A nanobody against a PqqD family protein, round by round

A phenylalanine sits among leucine, isoleucine and methionine side chains on the helices of the target, a PqqD family protein from Bacillota. Polar loops flank this greasy patch, and a lysine-rich tail follows it. The binder was a 115-residue nanobody. All structures and binding effects described here were computed, and none was observed experimentally.

Target sequence: MAIPFIMMSLDKPRKLRFGMGAMVEFEQLTGIKLMELNDEMSMDVCSKLLWIMLKQEDKELTLEKTCELIDEYAESITEVITAITKAIEAAFQKETNHPNVKPLKK

Starting nanobody: EVQLVESGGGLVQAGESLRLSCAASGSTLLILETGWYRQPPGKQREGVAAIDIDGDLNYAESVKGRFAISKANAKNTVYLQMNSLRPEDTAVYYCKVRRMGQDYWGQGTQVTVSS

Modelled complex:
């Protein structure tokens, strides 16, 4: 079973993964239930989420290094929050077909 | 849990404009995937306009050039600007927000366009 990922350009292209293990780690680290997150998350929470997501592919990455990557390579805090949100949404993928609703064509 | 409330519907004449609002409340992340759907009388609910996860805008062919979807994340609100309305735009309009694999729907707001 493949855990979905989102690509983010920092010092190099990096994968963000947010599987069950990462979700548990986040909740244990912060005491915050994932379902109660909102767009007013603190920078403390934001940086920890990004770190946990990045270290799935880079096991030696530290929180301090993650903050340095944000400072140096991210175009804005909004970019970081967007990437985190996309990774969370990818981890909760679900069929979107409703039998009584015509989908919007792409 | 996310709750959505649409407003701005009503009765208008053909050629007029309306702006629908969809206010999201509860504990929510940044709104990324959202859209407007409509259900004409006696018909299946159909997609009208959407913002996908990458921020790209998508429209049904029947509304392109007339309708515009937008969002104001600071207000947790999604909008649908409807210009040059036609009687065939008559429907109950619903907003939808996708969050953590779940679709949340509003209760709907009636738009009626008379000739």
């Amino acid at each position: 079973m493949a855990i979905p990922f989102i690509m983010m350009s920092l010092d190099k292209p990096r994968k963000l993964r947010f599987g069950m293990g990462a979700m548990v780690e986040f909740e244990q680290l912060t005491g915050i239930k994932l379902m109660e997150l909102n767009d007013e998350m603190s920078m403390d929470v934001c940086s920890k989420l990004l770190w946990i997501m990045l270290k799935q592919e880079d096991k030696e990455l530290t929180l301090e290094k993650t903050c340095e990557l944000i400072d140096e390579y991210a175009e804005s805090i909004t970019e970081v929050i967007t990437a985190i949100t996309k990774a969370i949404e990818a981890a909760f993928q679900k069929e979107t077909n409703h039998p009584n609703v015509k989908p919007l064509k792409k | 849990e996310v709750q959505l409330v649409e407003s701005g519907g009503g009765l208008v004449q053909a050629g007029e404009s309306l702006r629908l609002s969809c206010a999201a409340s509860g504990s929510t992340l940044l709104i990324l995937e959202t859209g407007w759907y409509r259900q004409p009388p006696g018909k299946q609910r159909e997609g009208v306009a959407a913002i996908d996860i990458d921020g790209d805008l998508n429209y049904a062919e029947s509304v392109k050039g007339r309708f515009a979807i937008s969002k104001a994340n600071a207000k947790n609100t999604v909008y649908l600007q409807m210009n040059s309305l036609r009687p065939e735009d008559t429907a109950v309009y619903y907003c939808k927000v996708r969050r953590m694999g779940q679709d949340y729907w509003g209760q709907g707001t009636q738009v009626t366009v008379s000739s």

Numbering runs sequentially along each chain and follows no antibody scheme. Every swap was in the binder and was judged against the parent, the leading design at the time. At the start, binder M100 in CDR3 lay against that phenylalanine, target F92, while the framework held the target's tail.

Round 1 tried T28→G/R98→N/M100→L. In CDR1, T28 had shared a backbone hydrogen bond with target D39. In CDR3, R98 had bonded to the backbone of target K94, and M100 had rested on target L34, M35, I88 and F92. The swaps were predicted to weaken binding. The variant could not be placed reliably, so no single swap could be blamed.

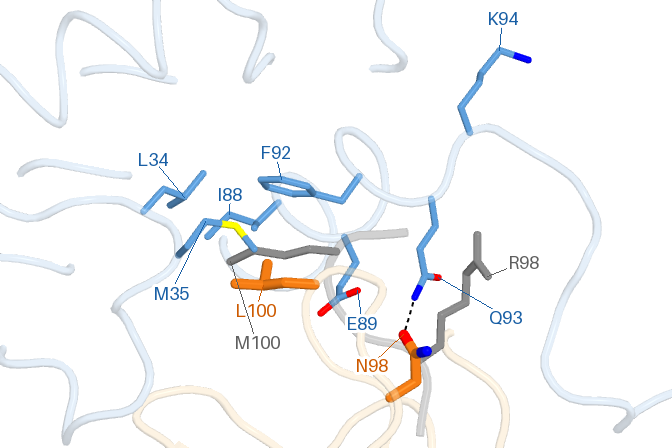
M100→L and R98→N near target L34, M35, F92 and K94, with old side chains gray, new ones orange and target residues blue. These views use one predicted model apiece and draw its polar contacts as dashes; the text goes by what most predictions agree on, which may be fewer bonds.

Round 2 tried T28→A/L32→F/R99→N. Besides T28's bond to target D39, L32 in CDR1 had leaned on target T85 and K86, and R99 in CDR3 had grazed target E89. With these swaps, modelled engagement was impaired. The pose was again uncertain, leaving the cause open.

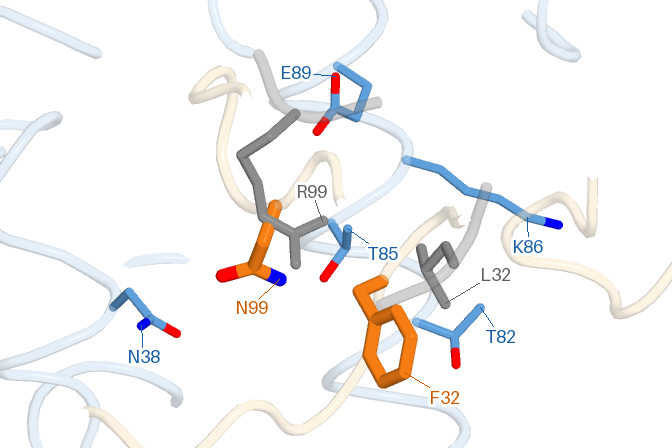
L32→F and R99→N near target T85, K86 and E89.

Round 3 tried L30→N/M100→I/Q102→E. L30 in CDR1 had only brushed target I81, T82 and T85, M100 had covered the greasy patch, and Q102 in CDR3 had no lasting partner. The variant showed improved predicted binding and became the parent. In a shifted pose, binder N30, E102 and the backbone of I100 all hydrogen-bonded to target N38. I100 kept target I88 and F92, and binder R98 gained a salt bridge to target E89. The new polar contacts may together have explained the gain.

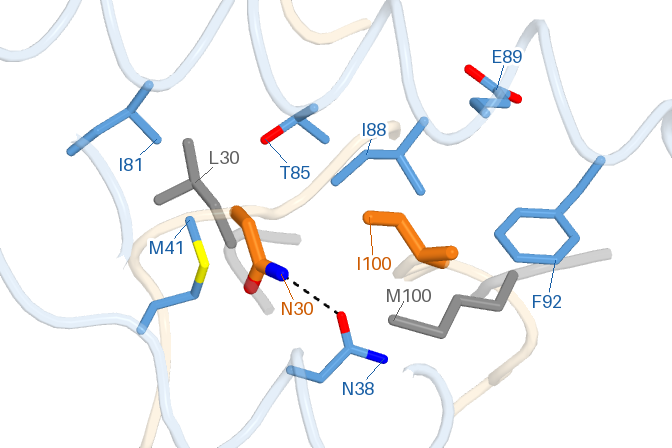
M100→I and L30→N near target N38, T85, I88 and F92.

Round 4 tried N30→G/D54→E/I100→L. N30 and I100 had both bonded to target N38, and D54 in CDR2 had formed a salt bridge with target K86. The binder was expected to bind less tightly. E54 kept the bridge, but G30 made no stable contact and L100 moved to target M35 and F92 as the pose shifted. Losing those bonds to N38 was a plausible cause.

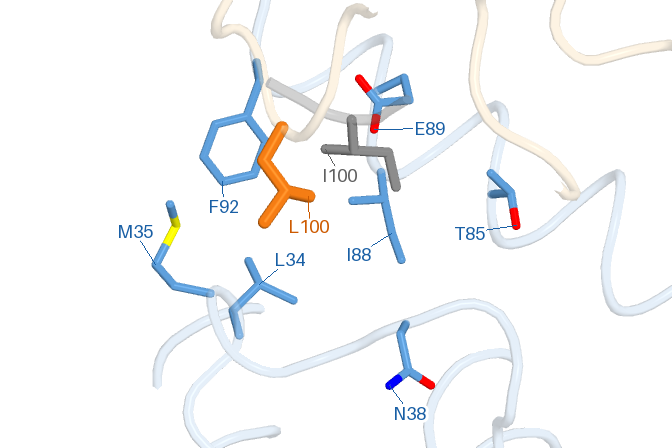
I100→L near target M35, N38, I88 and F92.

Round 5 tried I53→N/R99→T/E102→T. I53 in CDR2 had rested on target T82, T85 and K86, R99 had formed a salt bridge with target D39, and R99 and E102 had both bonded to target N38. The model suggested that the swaps greatly hindered recognition. No dependable pose emerged, perhaps because a nonpolar contact and two charges were removed at once.

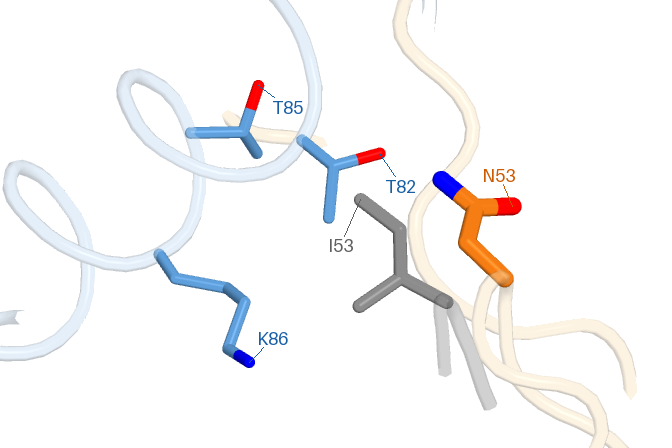
I53→N laid onto the parent's pose near target T82, T85 and K86.

Round 6 tried N30→D/Y59→L/R99→P. N30 and R99 had held the target's N38–D39 loop, while Y59 in CDR2 had skimmed target L104. The swaps were predicted to weaken binding sharply, and the variant found no settled position. Adding an acid and removing an arginine near acidic D39 may have been unfavorable, and proline could have strained CDR3.

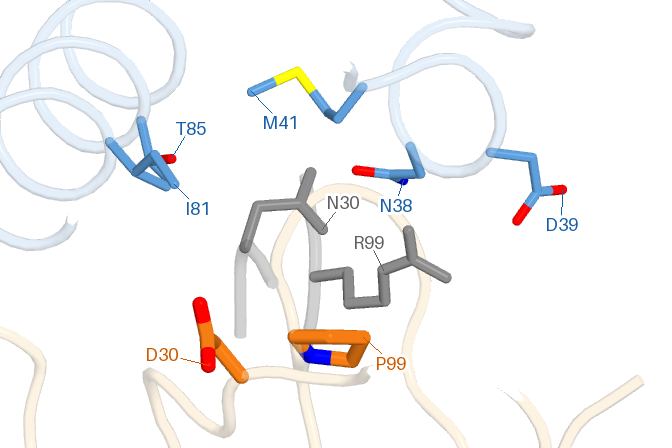
N30→D and R99→P laid onto the parent's pose near target N38 and D39.

Round 7 tried S27→H/L29→M/N30→Y, all in CDR1. S27 had lightly touched target N38 and D39, L29 had lain against target M41, and N30 had bonded to target N38. Engagement was computed to suffer. With the placement in doubt, the contacts offered no explanation.

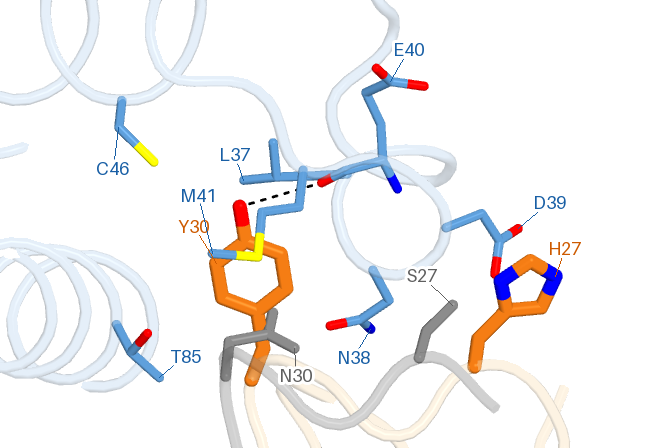
N30→Y and S27→H near target N38, D39, M41 and T85.

Round 8 tried N58→T alone, in CDR2, where the asparagine had sat against L104 of the target's tail. The variant showed better predicted binding and became the parent. T58 touched both target L104 and K106, and binder D103 gained a hydrogen bond to target T96. Threonine's methyl group probably suited the leucine and the lysine's hydrocarbon stem better than an amide had.

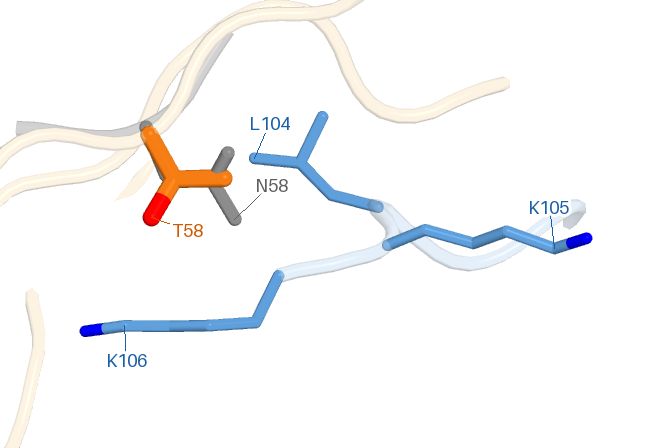
N58→T near target L104, K105 and K106.

Round 9 tried T58→N/I100→L/E102→Q. T58 had held target L104 and K106, I100 had met target N38, I88, E89 and F92, and E102 had just reached target N38 and T96. The binder was expected to bind less tightly. The pose shifted, N58 hardly met the tail, Q102 had no regular partner, and L100 again settled on target M35 and F92, away from I88. Undoing the previous round's swap likely contributed.

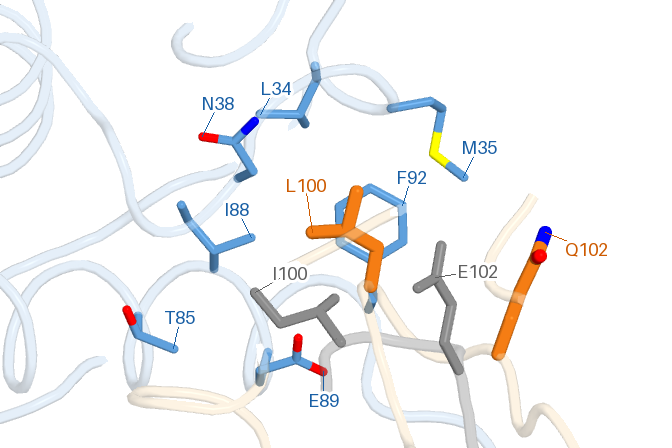
I100→L and E102→Q near target M35, N38, I88 and F92.

Round 10 tried D52→N/I53→F/D54→T in CDR2. D52 and D54 had formed salt bridges with target K106 and K86 respectively, and I53 had rested on target T82, T85 and K86. The model suggested far poorer recognition and gave no trustworthy pose. Neutralizing both acids that faced lysines could have been responsible, as could the bulkier ring.

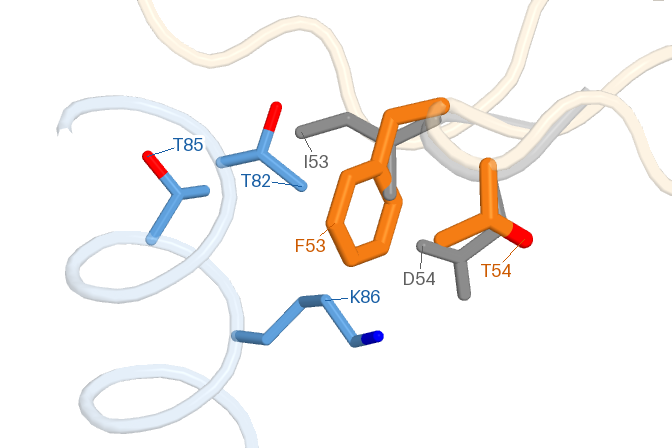
I53→F and D54→T laid onto the parent's pose near target T82, T85 and K86.

Round 11 tried L29→A/N30→F/I100→M. L29 had touched target I81, N30 had bonded to target N38, and I100 had lain on target I88, E89 and F92. The swaps were predicted to improve binding greatly, and the variant became the parent. F30 nestled among target L34, L37, M41, L49, I84, T85 and I88, while the restored M100 again covered target L34, M35, I88 and F92. Binder T28 and A29 made backbone hydrogen bonds with target L37. The small alanine may have let CDR1 lie close enough to bury the ring in this hydrophobic pocket, though the swaps' shares were not separated.

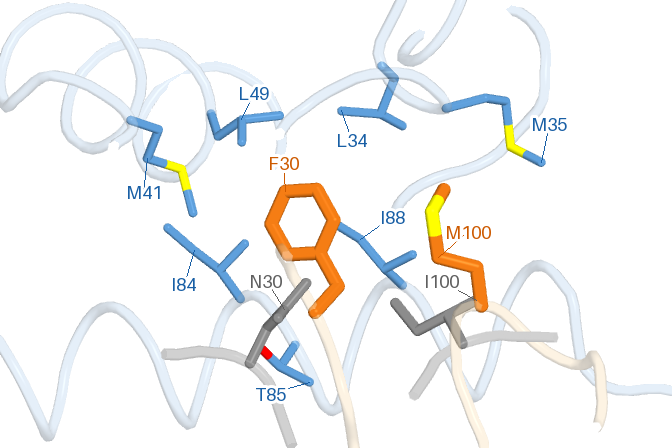
N30→F and I100→M near target L34, M35, M41, L49, I84 and I88.

Round 12 tried G26→S/A29→R/M100→W. G26 in CDR1 had grazed target N38, A29 had fitted against target L37 and N38, and M100 had spanned the greasy patch. With these swaps, modelled engagement was severely impaired. R29 formed a salt bridge with target D39, but the backbone bonds from binder positions 28 and 29 to target L37 disappeared, and W100 missed target L34 and F92. The larger side chains probably spoiled the close fit.

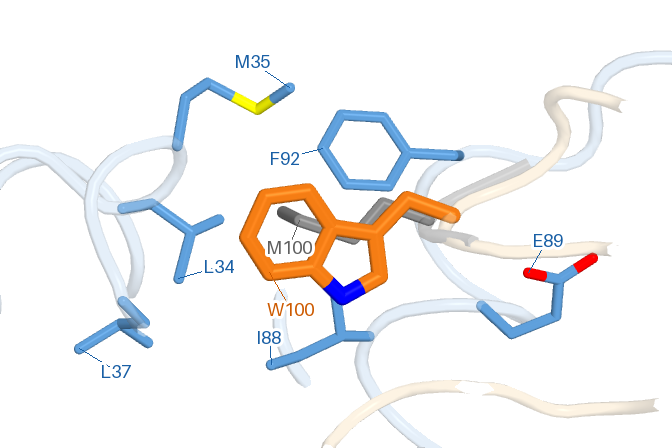
M100→W near target L34, M35, L37, I88 and F92.

Round 13 tried T28→G alone. T28 had hydrogen-bonded to the backbone of target L37 and to both the backbone and side chain of target D39. The variant showed reduced predicted binding. G28 only skimmed that loop, suggesting that threonine's hydroxyl and more restricted backbone had helped fasten CDR1.

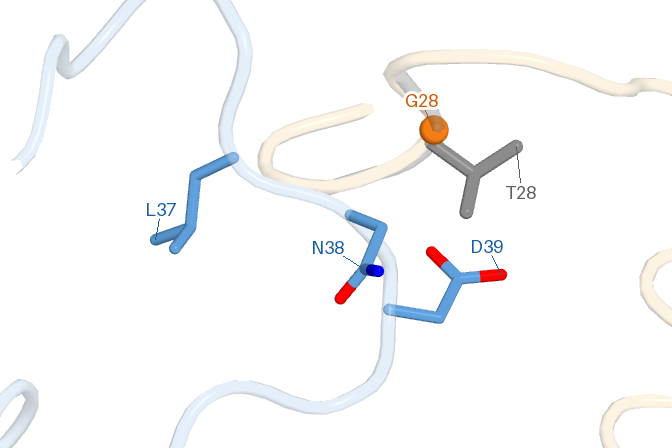
T28→G near target L37, N38 and D39.

Round 14 tried T28→G/A29→L/E102→Q. T28 and A29 had both bonded to target L37, and E102 had formed a salt bridge with target K94. The binder was expected to bind much less tightly. G28 made backbone bonds to target N38 and D39, and Q102 lost the bridge. L29 took over target M41, T85 and I88, while binder F30 left target L34 and L37 for T78, I81 and T82. The leucine appeared to displace the ring from its pocket.

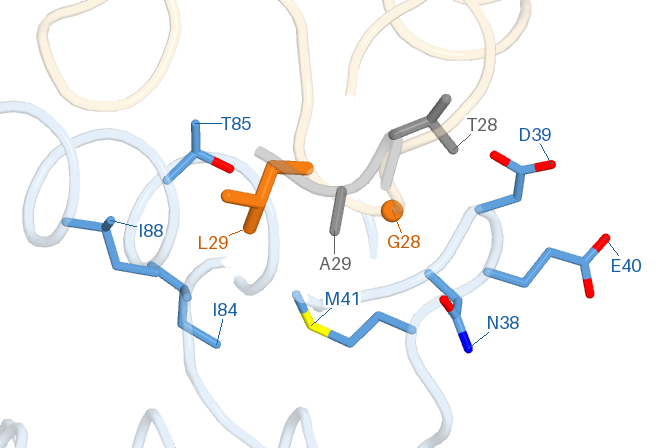
A29→L and T28→G near target N38, D39, M41, T85 and I88.

Round 15 tried T28→V/A29→L/R99→L. T28 and A29 had fastened CDR1 to the target's L37–D39 loop, and R99 had bonded to the backbone of target M35. The model suggested that recognition was strongly hindered. V28, lacking a hydroxyl, scarcely touched target N38, and L99 had no consistent contact. L29 lay on target M41 and I81, and binder F30 lost target L34 and L49, again hinting that bulk at position 29 unseated the ring.

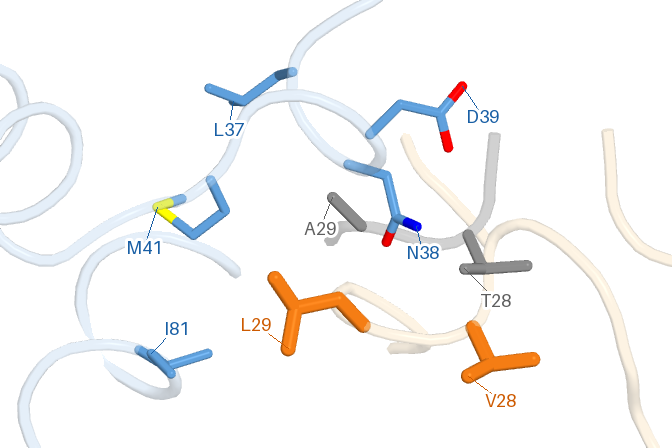
A29→L and T28→V near target L37, N38, D39, M41 and I81.

Round 16 tried F30→V alone. The ring had occupied the pocket lined by target L34, L37, M41, L49, I84 and I88. The swap was predicted to weaken binding drastically, and the variant could not be positioned with confidence. Valine was probably too short to fill the pocket.

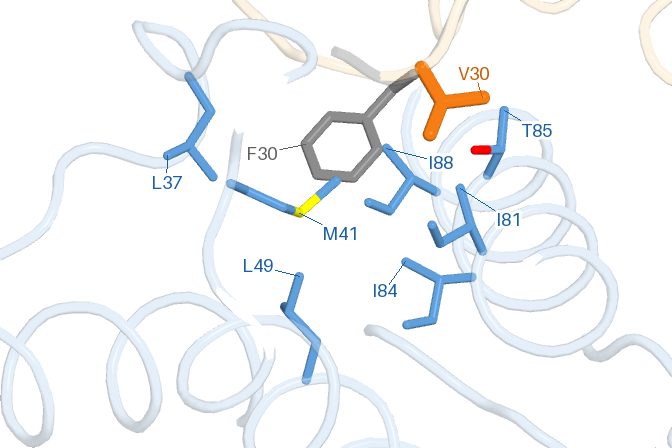
F30→V laid onto the parent's pose near target L37, M41, L49, I84 and I88.

The best design overall came from round 11 and differed from the start by L29→A/L30→F/N58→T/Q102→E. Its predicted binding was far better than the start's, and its interface was modelled with confidence.

Final nanobody: EVQLVESGGGLVQAGESLRLSCAASGSTAFILETGWYRQPPGKQREGVAAIDIDGDLTYAESVKGRFAISKANAKNTVYLQMNSLRPEDTAVYYCKVRRMGEDYWGQGTQVTVSS

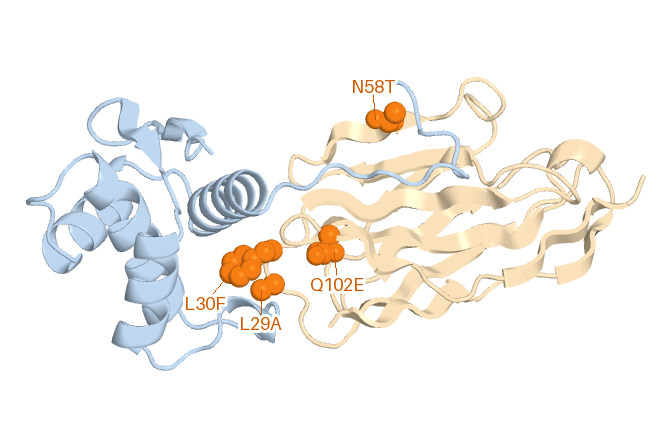
The final complex, with the target pale blue, the binder pale orange and side chains that differ from the start as orange spheres.

The predictions favored phenylalanine at binder position 30, reaching into the target pocket around L37, M41 and L49, with a small alanine at 29 and threonine at 28 bonding to the target's L37–D39 loop. Beside it, a flexible methionine at binder 100 covered target L34, M35, I88 and F92. Around this core, they favored threonine at binder 58 against target L104, and the best design paired binder D54, R98 and E102 with target K86, E89 and K94 respectively. Binder framework residues Y37 and Q44 to G47 held target N100 to K102 but were never varied.

The clearest changes to avoid, each predicted to hurt on its own, were valine in place of binder F30 and glycine in place of binder T28. The predictions also disfavored bulk at binder 29 beside F30, leucine or tryptophan at 100, and loss of R99 or the CDR2 acids, although those swaps were only ever tested alongside others.